The site in question asks an antibody to cover exposed aromatic and aliphatic side chains while also satisfying the acidic and basic groups among them. It spans a helix, a strand and nearby loops of a DUF2622 domain-containing protein from Winslowiella. All structures and binding effects here are computed, not measured.

Target sequence: MANFTVRIELNQATYDDLERLHDLLLAAGYSNLIEDISGTRFYLPLKEYVLASNSSAQQVLKQVERIAASVRPDPKILVTEAVSRCWLLAER

Starting antibody Fv: VH: QVQLQESGPGLVKPSETLSVTCTVSGGSIDTGLYYWGWIRQPPGKGLEWIGSINVYGTSHYNPSLKSRVTISVDTSKNQFSLKLSSVTAADTAVYYCARLQGDLDDNDDPEDPRFFDHWGQGTLVTVSS VL: DIQMTQSPSTLSASVGDSVTITCRASQSISSKLAWYQQKPGKAPKLLIYKASTLQSGVPSRFSGSGSGTEFTLTISSLQPDDFATYYCQQYYDYPLTFGQGTKLEIK

This is the structural model for those sequences.
């Protein structure tokens, strides 16, 4: 089980596009919230999502590309398999 | 299609606290894309922005009301609320909740949301003995 | 605070006319201006933002122009549905402020 952080930039997106992308990613198991060891959840910066999965980073990239391209063509995507993560973010 | 609906008591006694809740449906406040705000309109008069808040806890209040106003978010219920303390007859108005959107900058990044793209239907709150 | 002044306060026109409503800011607001339509007993509805961008679903007979301190809303070929009160709103700086409104009435 690996922890992924995903950053997605859509090309010439509208607010409706950003909300559509958010809804599709959540339906696929991604989240815009990151959870600490106590179970406290924090909001990621805009354009960032997380996923815990047994998939490879390349498989995560292919899935995110398919989702993002359905909203706007030619998305920019970075998938990172995290060793550790630290943050200063707003609590939910 | 996002919808906003105000609810709360229509009558408030002078010196007490006015409280209105906005329930959001057809969309989630957890996206972090929008501010959520309150506007009021005294009968037969114009519009006055009260304040707005996002899910990160950033809030802005009209300075004319700042000492008396609190806006809060309940993400578990997909709601946000207005409290206005120490009310007088001058606070009698239709109270609207609204979603705020902003412009996109040159990098297609959202600027702070500052205009009102969706409104609730409004609820009249009367301040009377 | 940035004051927004609309003119005229009341405007009478007939179906099929073209009308123009003016909004003036007390200081430059760049293009950070929105227009709203409000019918009696209803909430305002966003028509235009960024001075000239039509909100989705708004008929093309509505148009906006201006920058800096002077802005106009133009409604060409008036329809019965267009008789309402119109408000401008600046969003350049806090506090967010509205014009006092322009009532468009049927002649």
């Amino acid at each position: 089980m690996a922890n992924f952080t995903v950053r997605i930039e859509l090309n010439q997106a509208t607010y409706d596009d950003l909300e559509r992308l958010h809804d599709l990613l959540l339906a696929a198991g991604y989240s815009n919230l990151i959870e600490d060891i106590s179970g406290t959840r924090f909001y990621l910066p805009l354009k960032e999502y997380v996923l815990a999965s047994n998939s490879s980073a390349q498989q995560v990239l292919k899935q995110v590309e398919r989702i993002a391209a359905s909203v706007r063509p030619d998305p920019k995507i970075l998938v990172t398999e995290a060793v550790s993560r630290c943050w200063l973010l707003a609590e939910r | 299609q996002v919808q906003l609906q105000e609810s709360g008591p229509g009558l408030v006694k002078p010196s007490e606290t006015l409280s209105v809740t906005c329930t959001v449906s057809g969309g989630s406040i957890d996206t972090g894309l929008y501010y959520w705000g309150w506007i009021r309109q005294p009968p037969g008069k114009g519009l006055e922005w009260i304040g707005s808040i996002n899910v990160y806890g950033t809030s802005h209040y009209n300075p004319s009301l700042k000492s008396r106003v609190t806006i809060s978010v309940d993400t578990s219920k997909n709601q946000f609320s207005l409290k206005l303390s120490s009310v007088t007859a001058a606070d009698t108005a239709v109270y609207y909740c609204a979603r705020l959107q902003g412009d996109l900058d040159d990098n297609d990044d959202p600027e702070d949301p500052r205009f009102f793209d969706h409104w609730g239907q409004g609820t009249l709150v009367t301040v009377s003995s | 605070d940035i004051q927004m002044t609309q003119s005229p306060s009341t405007l009478s026109a007939s179906v099929g006319d073209s009308v123009t409503i003016t909004c003036r800011a007390s200081q430059s607001i760049s293009s950070k201006l929105a227009w709203y339509q409000q019918k009696p007993g209803k909430a305002p509805k966003l028509l235009i933002y960024k001075a000239s961008t039509l909100q989705s679903g708004v008929p093309s007979r509505f148009s906006g122009s201006g920058s800096g301190t002077e802005f106009t809303l133009t409604i060409s070929s008036l329809q019965p549905d267009d008789f309402a009160t119109y408000y401008c709103q600046q969003y350049y700086d806090y506090p967010l402020t509205f014009g006092q409104g322009t009532k468009l009435e049927i002649k």

Antibody residues are marked HC (heavy chain) or LC (light chain), and unmarked residues belong to the target. Numbering is sequential along each chain.

## Variant 1: HC L33V and D103L

HC Leu33 in CDR-H1 lies against Tyr15, Leu18, Glu19 and Leu46, while HC Asp103 in CDR-H3 only grazes Tyr15. Once these substitutions are in the sequence, predicted affinity is lower, so the starting design remains the parent sequence. HC Val33 reaches only Tyr15 and Leu18, and HC Leu103 still just grazes Tyr15. Valine may be too short for this patch.

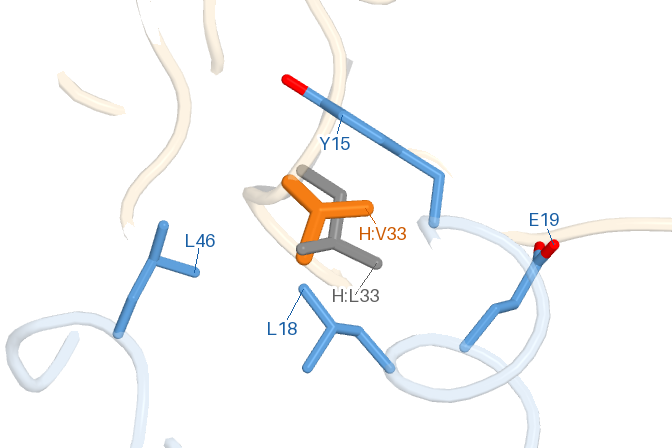
HC L33V (old side chain gray, new orange) beside target Tyr15, Leu18, Glu19 and Leu46 (blue). Only one of the repeated predictions is pictured each time, with dashes for its possible hydrogen bonds; the discussion ignores those that don't recur across predictions.

## Variant 2: HC D30E and L104E

HC Asp30 in CDR-H1 forms a salt bridge with Arg92, packs and hydrogen-bonds with Tyr43, and binds Asn32 through its backbone. HC Leu104 in CDR-H3 covers Thr14 and Tyr15. Relative to the parent sequence, this is a better predicted binder, and both substitutions carry forward. HC Glu30 keeps every contact, but HC Glu104 loses Tyr15 and HC Asp108 releases Gln12. The contacts do not explain the gain.

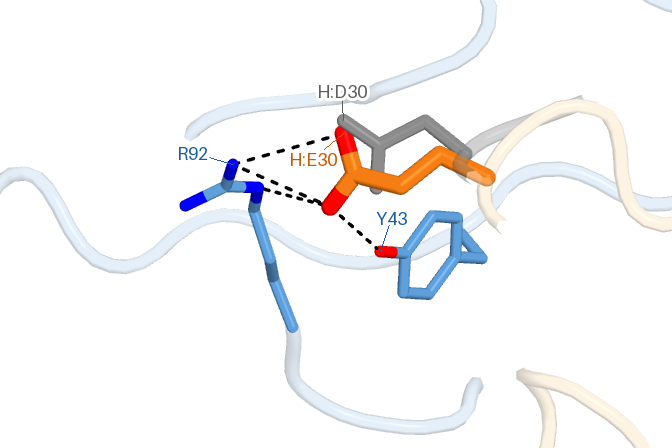
HC D30E with target Tyr43 and Arg92.

## Variant 3: HC E104L and R114Q

HC Glu104 touches only Thr14, and HC Arg114, also in CDR-H3, brushes Tyr15. Carrying these substitutions, the modelled complex appears more stable, and this becomes the parent sequence. The restored HC Leu104 covers Thr14, Tyr15 and Leu18, while HC Gln114 has no lasting contact. HC Asn107 and HC Asp108 gain hydrogen bonds to Lys47 and Gln12, respectively. Leucine plausibly suits this nonpolar surface better than a carboxylate, though its effect is not isolated.

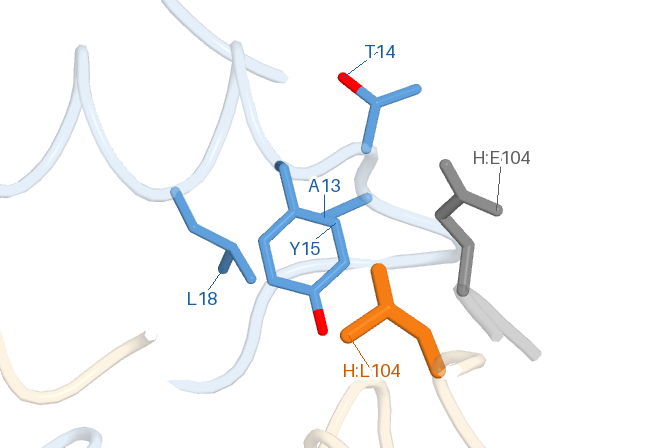
HC E104L with target Ala13, Thr14, Tyr15 and Leu18.

## Variant 4: HC Y34W and R99Y

HC Tyr34 in CDR-H1 packs against Tyr15 and Glu19 and hydrogen-bonds to the latter. HC Arg99 in CDR-H3 pairs with the same glutamate. The variant loses much of its predicted affinity and is dropped. No reliable binding mode emerges, perhaps because Glu19 loses both its usual polar partners.

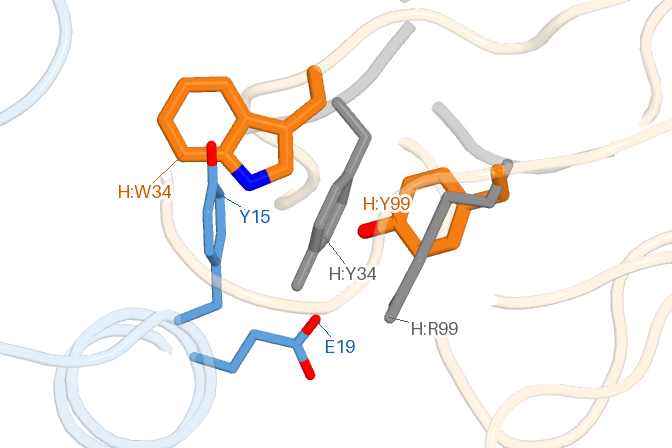
HC Y34W and R99Y laid onto the earlier design's pose, with target Tyr15 and Glu19.

## Variant 5: HC E30I and D108L

HC Glu30 engages Asn32, Tyr43 and Arg92. HC Asp108 in CDR-H3 rests on Gln12 and Ala13 and hydrogen-bonds to their backbone. The predicted effect on binding is a large impairment, and the parent sequence stays. The antibody cannot be placed with confidence. Neither aliphatic side chain can accept hydrogen bonds, which may release two separate anchors.

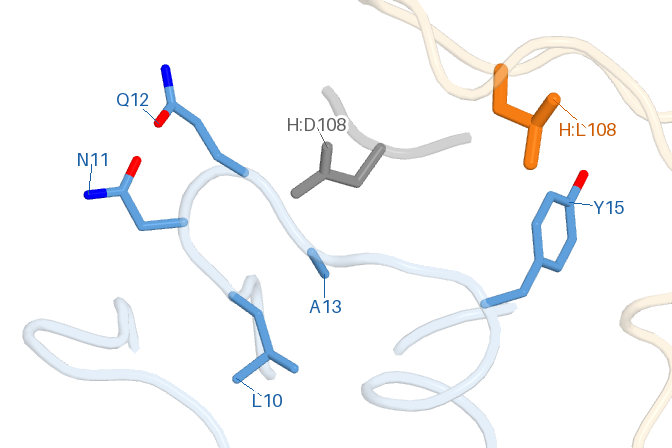
HC D108L laid onto the earlier design's pose, near target Asn11, Gln12 and Ala13.

## Variant 6: HC T31Y and D108G

HC Thr31 in CDR-H1 touches His22, and HC Asp108 holds Gln12 and Ala13. In this variant, the modelled hold on the target is weaker, so neither substitution is kept. HC Tyr31 spreads over Leu18, Glu19, His22 and Leu46 and bonds to the Leu18 backbone. However, HC Leu33 loses Glu19 and Leu46, and HC Gly108 makes little contact. The ring seems to compete with its neighbor for the same surface.

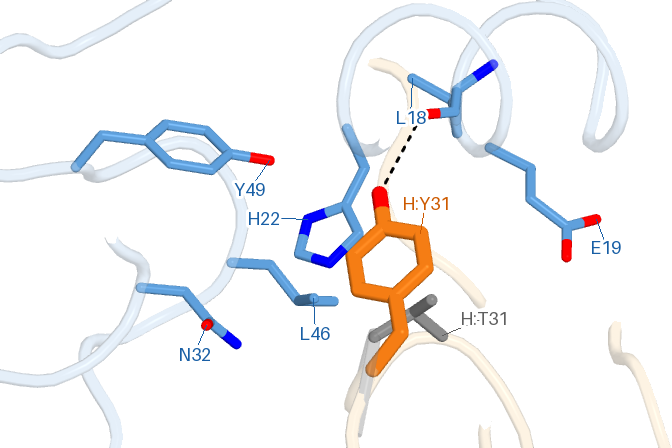
HC T31Y with target Leu18, Glu19, His22 and Leu46.

## Variant 7: HC Y34I and D108Y

HC Tyr34 contacts Tyr15 and Glu19, while HC Asp108 binds the Gln12 and Ala13 backbone. With both substitutions in place, expected affinity is far lower, and the parent sequence stands. The modelled pose is uncertain. Isoleucine cannot hydrogen-bond to Glu19, and tyrosine may be too long to replace aspartate against the loop.

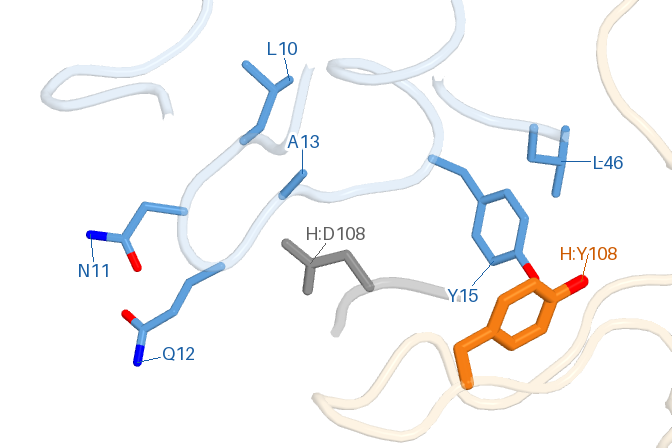
HC D108Y laid onto the earlier design's pose, near target Gln12, Ala13 and Tyr15.

## Variant 8: HC Y34R and N107R

HC Tyr34 sits against Tyr15 and Glu19, and the backbone of HC Asn107 in CDR-H3 bonds to Lys47. Against the parent sequence, this is a far poorer predicted binder and is set aside. HC Arg34 still touches Tyr15 and forms salt bridges with Asp16 and Glu19. But HC Arg107 disengages, HC Asp108 loses Gln12, and HC Leu104 loses Leu18. The new ion pairs apparently do not offset a loosened CDR-H3.

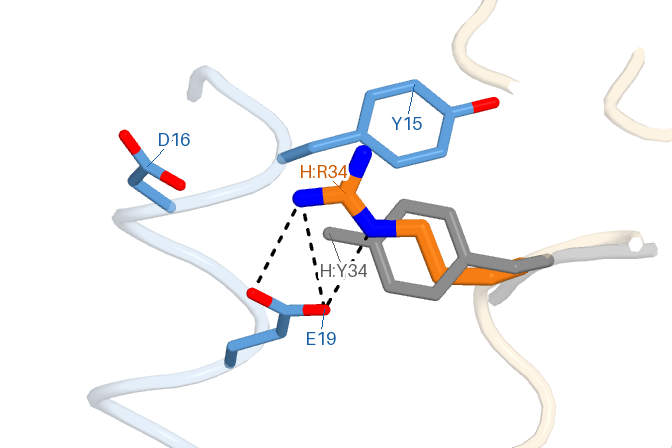
HC Y34R with target Tyr15, Asp16 and Glu19.

## Variant 9: HC Y34S and R99Q

HC Tyr34 and HC Arg99 both bind Glu19. With these substitutions, the computed complex appears much less stable, and the parent sequence is retained. No dependable pose results. Serine is probably too short to reach Glu19 and glutamine lacks the charge, so polarity alone may not suffice.

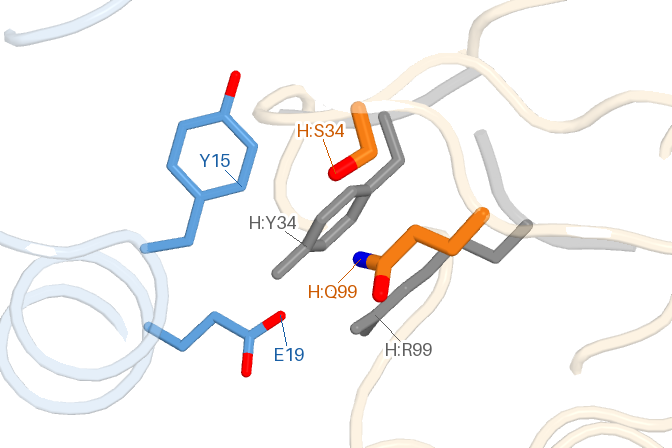
HC Y34S and R99Q with target Tyr15 and Glu19.

## Variant 10: HC E30V and D108V

HC Glu30 pairs with Arg92, and HC Asp108 bonds to the Gln12 and Ala13 backbone. The variant is predicted to lose affinity heavily and is discarded. Its placement is unresolved. As in variant 5, the loss of two carboxylates is a likely cause, and smaller nonpolar groups do not help.

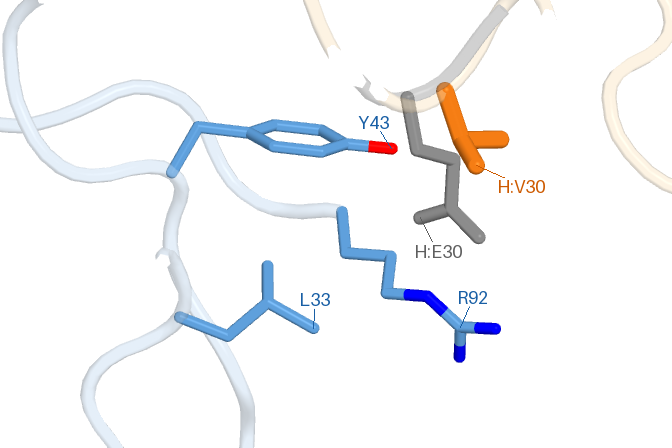
HC E30V with target Leu33, Tyr43 and Arg92.

## Variant 11: HC Y34L and Y56T

HC Tyr34 covers Tyr15 and Glu19, while HC Tyr56 in CDR-H2 leans on Tyr43 and Ala90. The probable effect on binding is a severe impairment, leaving the parent sequence in place. No trustworthy arrangement is found. Each substitution removes a ring from beside a target tyrosine, and either could be responsible.

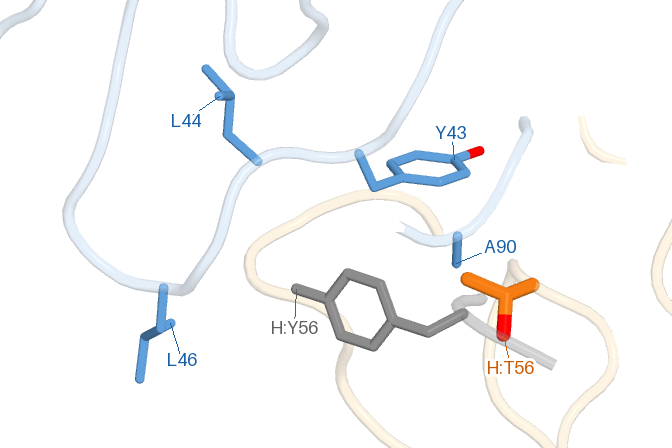
HC Y56T with target Tyr43, Leu44, Leu46 and Ala90.

## Variant 12: HC T31D and Y34F

HC Thr31 meets His22, and HC Tyr34 hydrogen-bonds to Glu19. The variant's predicted hold on the target is far weaker, and it is not kept. The binding geometry is unclear. Phenylalanine lacks the bonding hydroxyl, and the added aspartate may be repelled by the acidic helix.

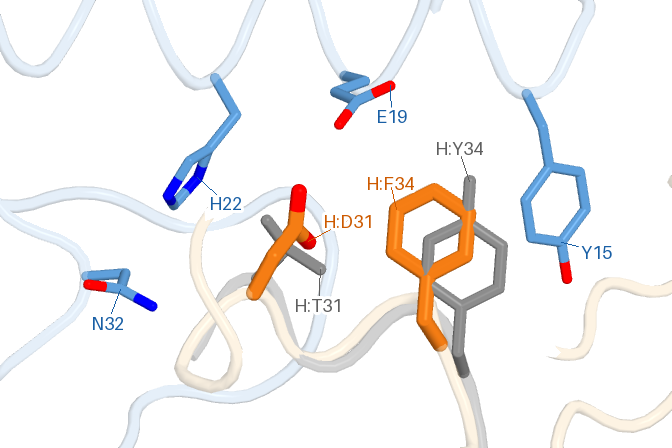
HC T31D and Y34F with target Tyr15, Glu19 and His22.

## Variant 13: HC Y56W and L104M

HC Tyr56 touches Tyr43 and Ala90, and HC Leu104 covers Thr14, Tyr15 and Leu18. Once both are replaced, computed affinity is lower, so the parent sequence stays. HC Trp56 extends onto Leu44, Pro45 and Leu46 and adds hydrogen bonds to the target backbone. HC Met104 keeps only Tyr15, HC Leu33 loses Leu46, and HC Asp108 loses Ala13. These losses may outweigh the larger ring's gains.

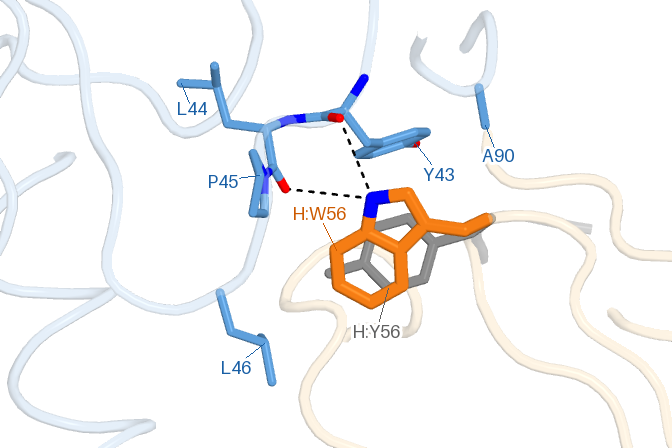
HC Y56W with target Tyr43, Leu44, Pro45, Leu46 and Ala90.

## Variant 14: HC E30I and D108T

HC Glu30 binds Tyr43 and Arg92, and HC Asp108 binds Gln12 and Ala13. Relative to the parent sequence, the pair makes a much poorer predicted binder and is dropped. The pose cannot be trusted. Threonine's hydroxyl offers no rescue over the leucine of variant 5, although HC Ile30 might cause both losses by itself.

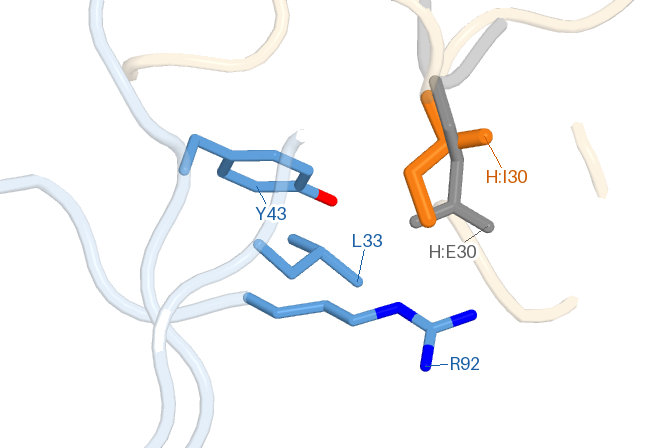
HC E30I with target Leu33, Tyr43 and Arg92.

## Variant 15: HC T31K and V55A

HC Thr31 contacts His22, and HC Val55 in CDR-H2 packs against Tyr43. Carrying these substitutions, the modelled complex appears far less stable, and neither is retained. HC Lys31 forms salt bridges with Glu19 and Asp23, but HC Ala55 scarcely reaches Tyr43. HC Glu30 loses its hydrogen bonds to Asn32 and Tyr43, and HC Leu33 leaves Tyr15. The disturbed contacts around both tyrosines likely cost more than the charge pairing returns.

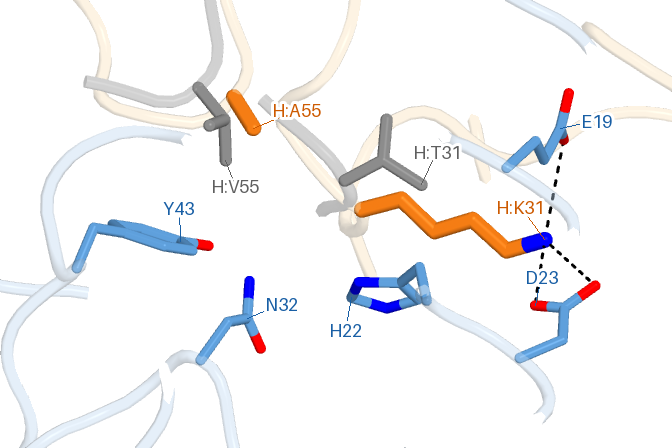
HC T31K and V55A with target Glu19, His22, Asp23 and Tyr43.

## Variant 16: HC Y56M and G102M

HC Tyr56 lies on Tyr43 and Ala90, and the backbone of HC Gly102 in CDR-H3 bonds to Tyr15. The variant loses predicted affinity, so the parent sequence holds. HC Met102 preserves that bond, while HC Met56 trades Ala90 for Leu46. HC Leu33 loses Tyr15 and Leu46, and HC Glu30 loses its Tyr43 hydrogen bond, suggesting that CDR-H1 is less well seated.

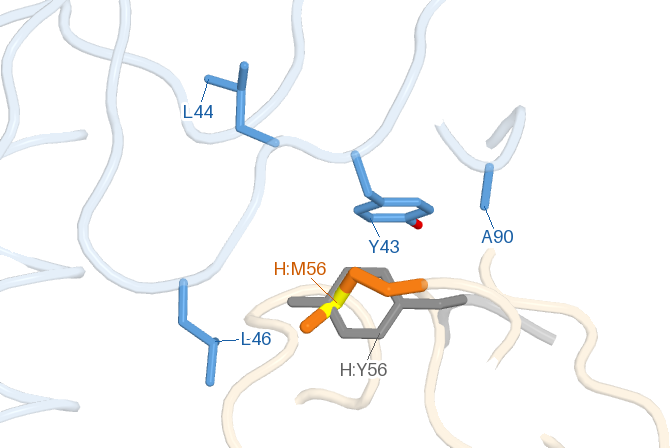
HC Y56M with target Tyr43, Leu44, Leu46 and Ala90.

## Variant 17: HC T31Y and Y34F

HC Thr31 touches His22, and HC Tyr34 contacts Tyr15 and Glu19. The expected effect on binding is an impairment, and the parent sequence is kept. HC Tyr31 spreads as in variant 6, again taking Glu19 from HC Leu33. HC Phe34 keeps its packing but not the hydrogen bond, a likely cost. The loss is smaller than in variant 12, so tyrosine seems better tolerated than aspartate at HC position 31.

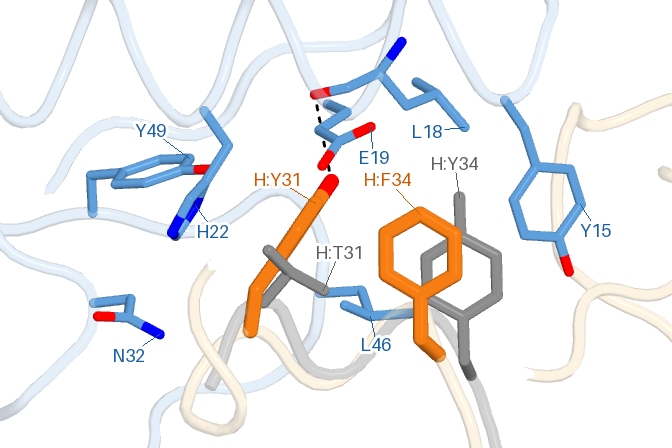
HC T31Y and Y34F with target Tyr15, Leu18, Glu19, His22 and Leu46.

## Variant 18: HC D112E and LC Y92N

Neither HC Asp112 in CDR-H3 nor LC Tyr92 in CDR-L3 makes a persistent target contact. In this variant, the predicted hold on the target is stronger, and both substitutions carry forward. The new residues also stay clear of the target, so contacts cannot explain the gain. An indirect effect on loop shape is possible.

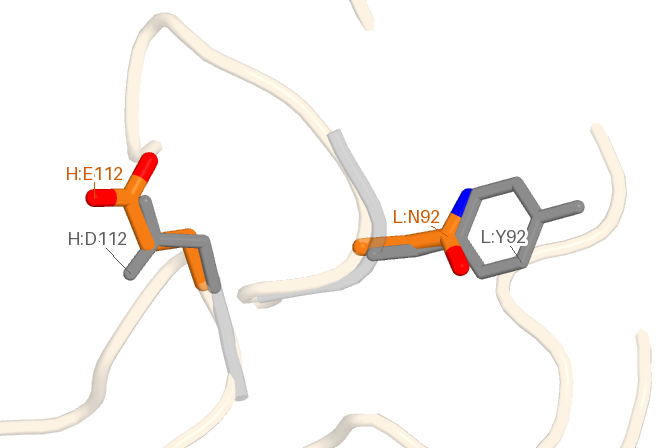
HC D112E and LC Y92N, with no target residue close enough to draw.

## What the predictions favor

Variant 18 is the best design overall, with a confidently modelled interface and far better predicted binding than the start. It carries HC D30E, D112E and R114Q and LC Y92N.

Final sequence: VH: QVQLQESGPGLVKPSETLSVTCTVSGGSIETGLYYWGWIRQPPGKGLEWIGSINVYGTSHYNPSLKSRVTISVDTSKNQFSLKLSSVTAADTAVYYCARLQGDLDDNDDPEEPQFFDHWGQGTLVTVSS VL: DIQMTQSPSTLSASVGDSVTITCRASQSISSKLAWYQQKPGKAPKLLIYKASTLQSGVPSRFSGSGSGTEFTLTISSLQPDDFATYYCQQYNDYPLTFGQGTKLEIK

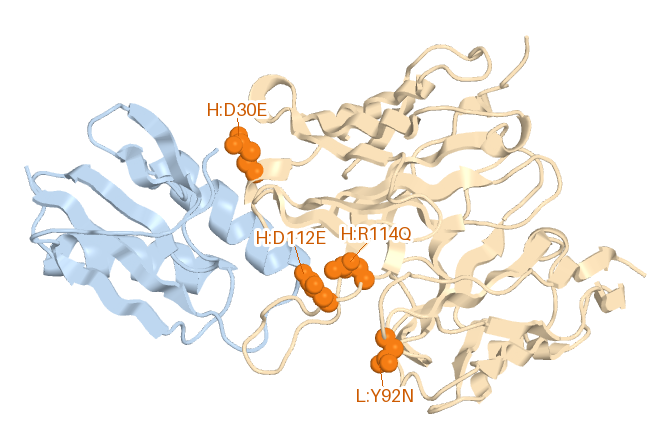
The final complex, with the target pale blue, the antibody pale orange and side chains that differ from the start as orange spheres.

The heavy chain carries the modelled interface. Because substitutions come in pairs, preferences at single positions are inferences. The predictions favor leucines at HC positions 33 and 104 over Tyr15 and Leu18, with HC Tyr34 and HC Arg99 serving Glu19. They favor an acid at HC position 30 for Arg92 and Tyr43, with HC Val55 and HC Tyr56 packed against that ring. HC Asp108 suits the Gln12 and Ala13 backbone, HC Asp109 pairs with Lys47, and the small HC Thr31 suits His22.

They disfavor stripping these polar anchors, shortening the nonpolar contacts, and adding bulk or charge that unseats neighboring residues. Every variant that replaces HC Tyr34 or HC Asp108 has lower predicted affinity, and extra rings or salt bridges do not compensate when established contacts are lost.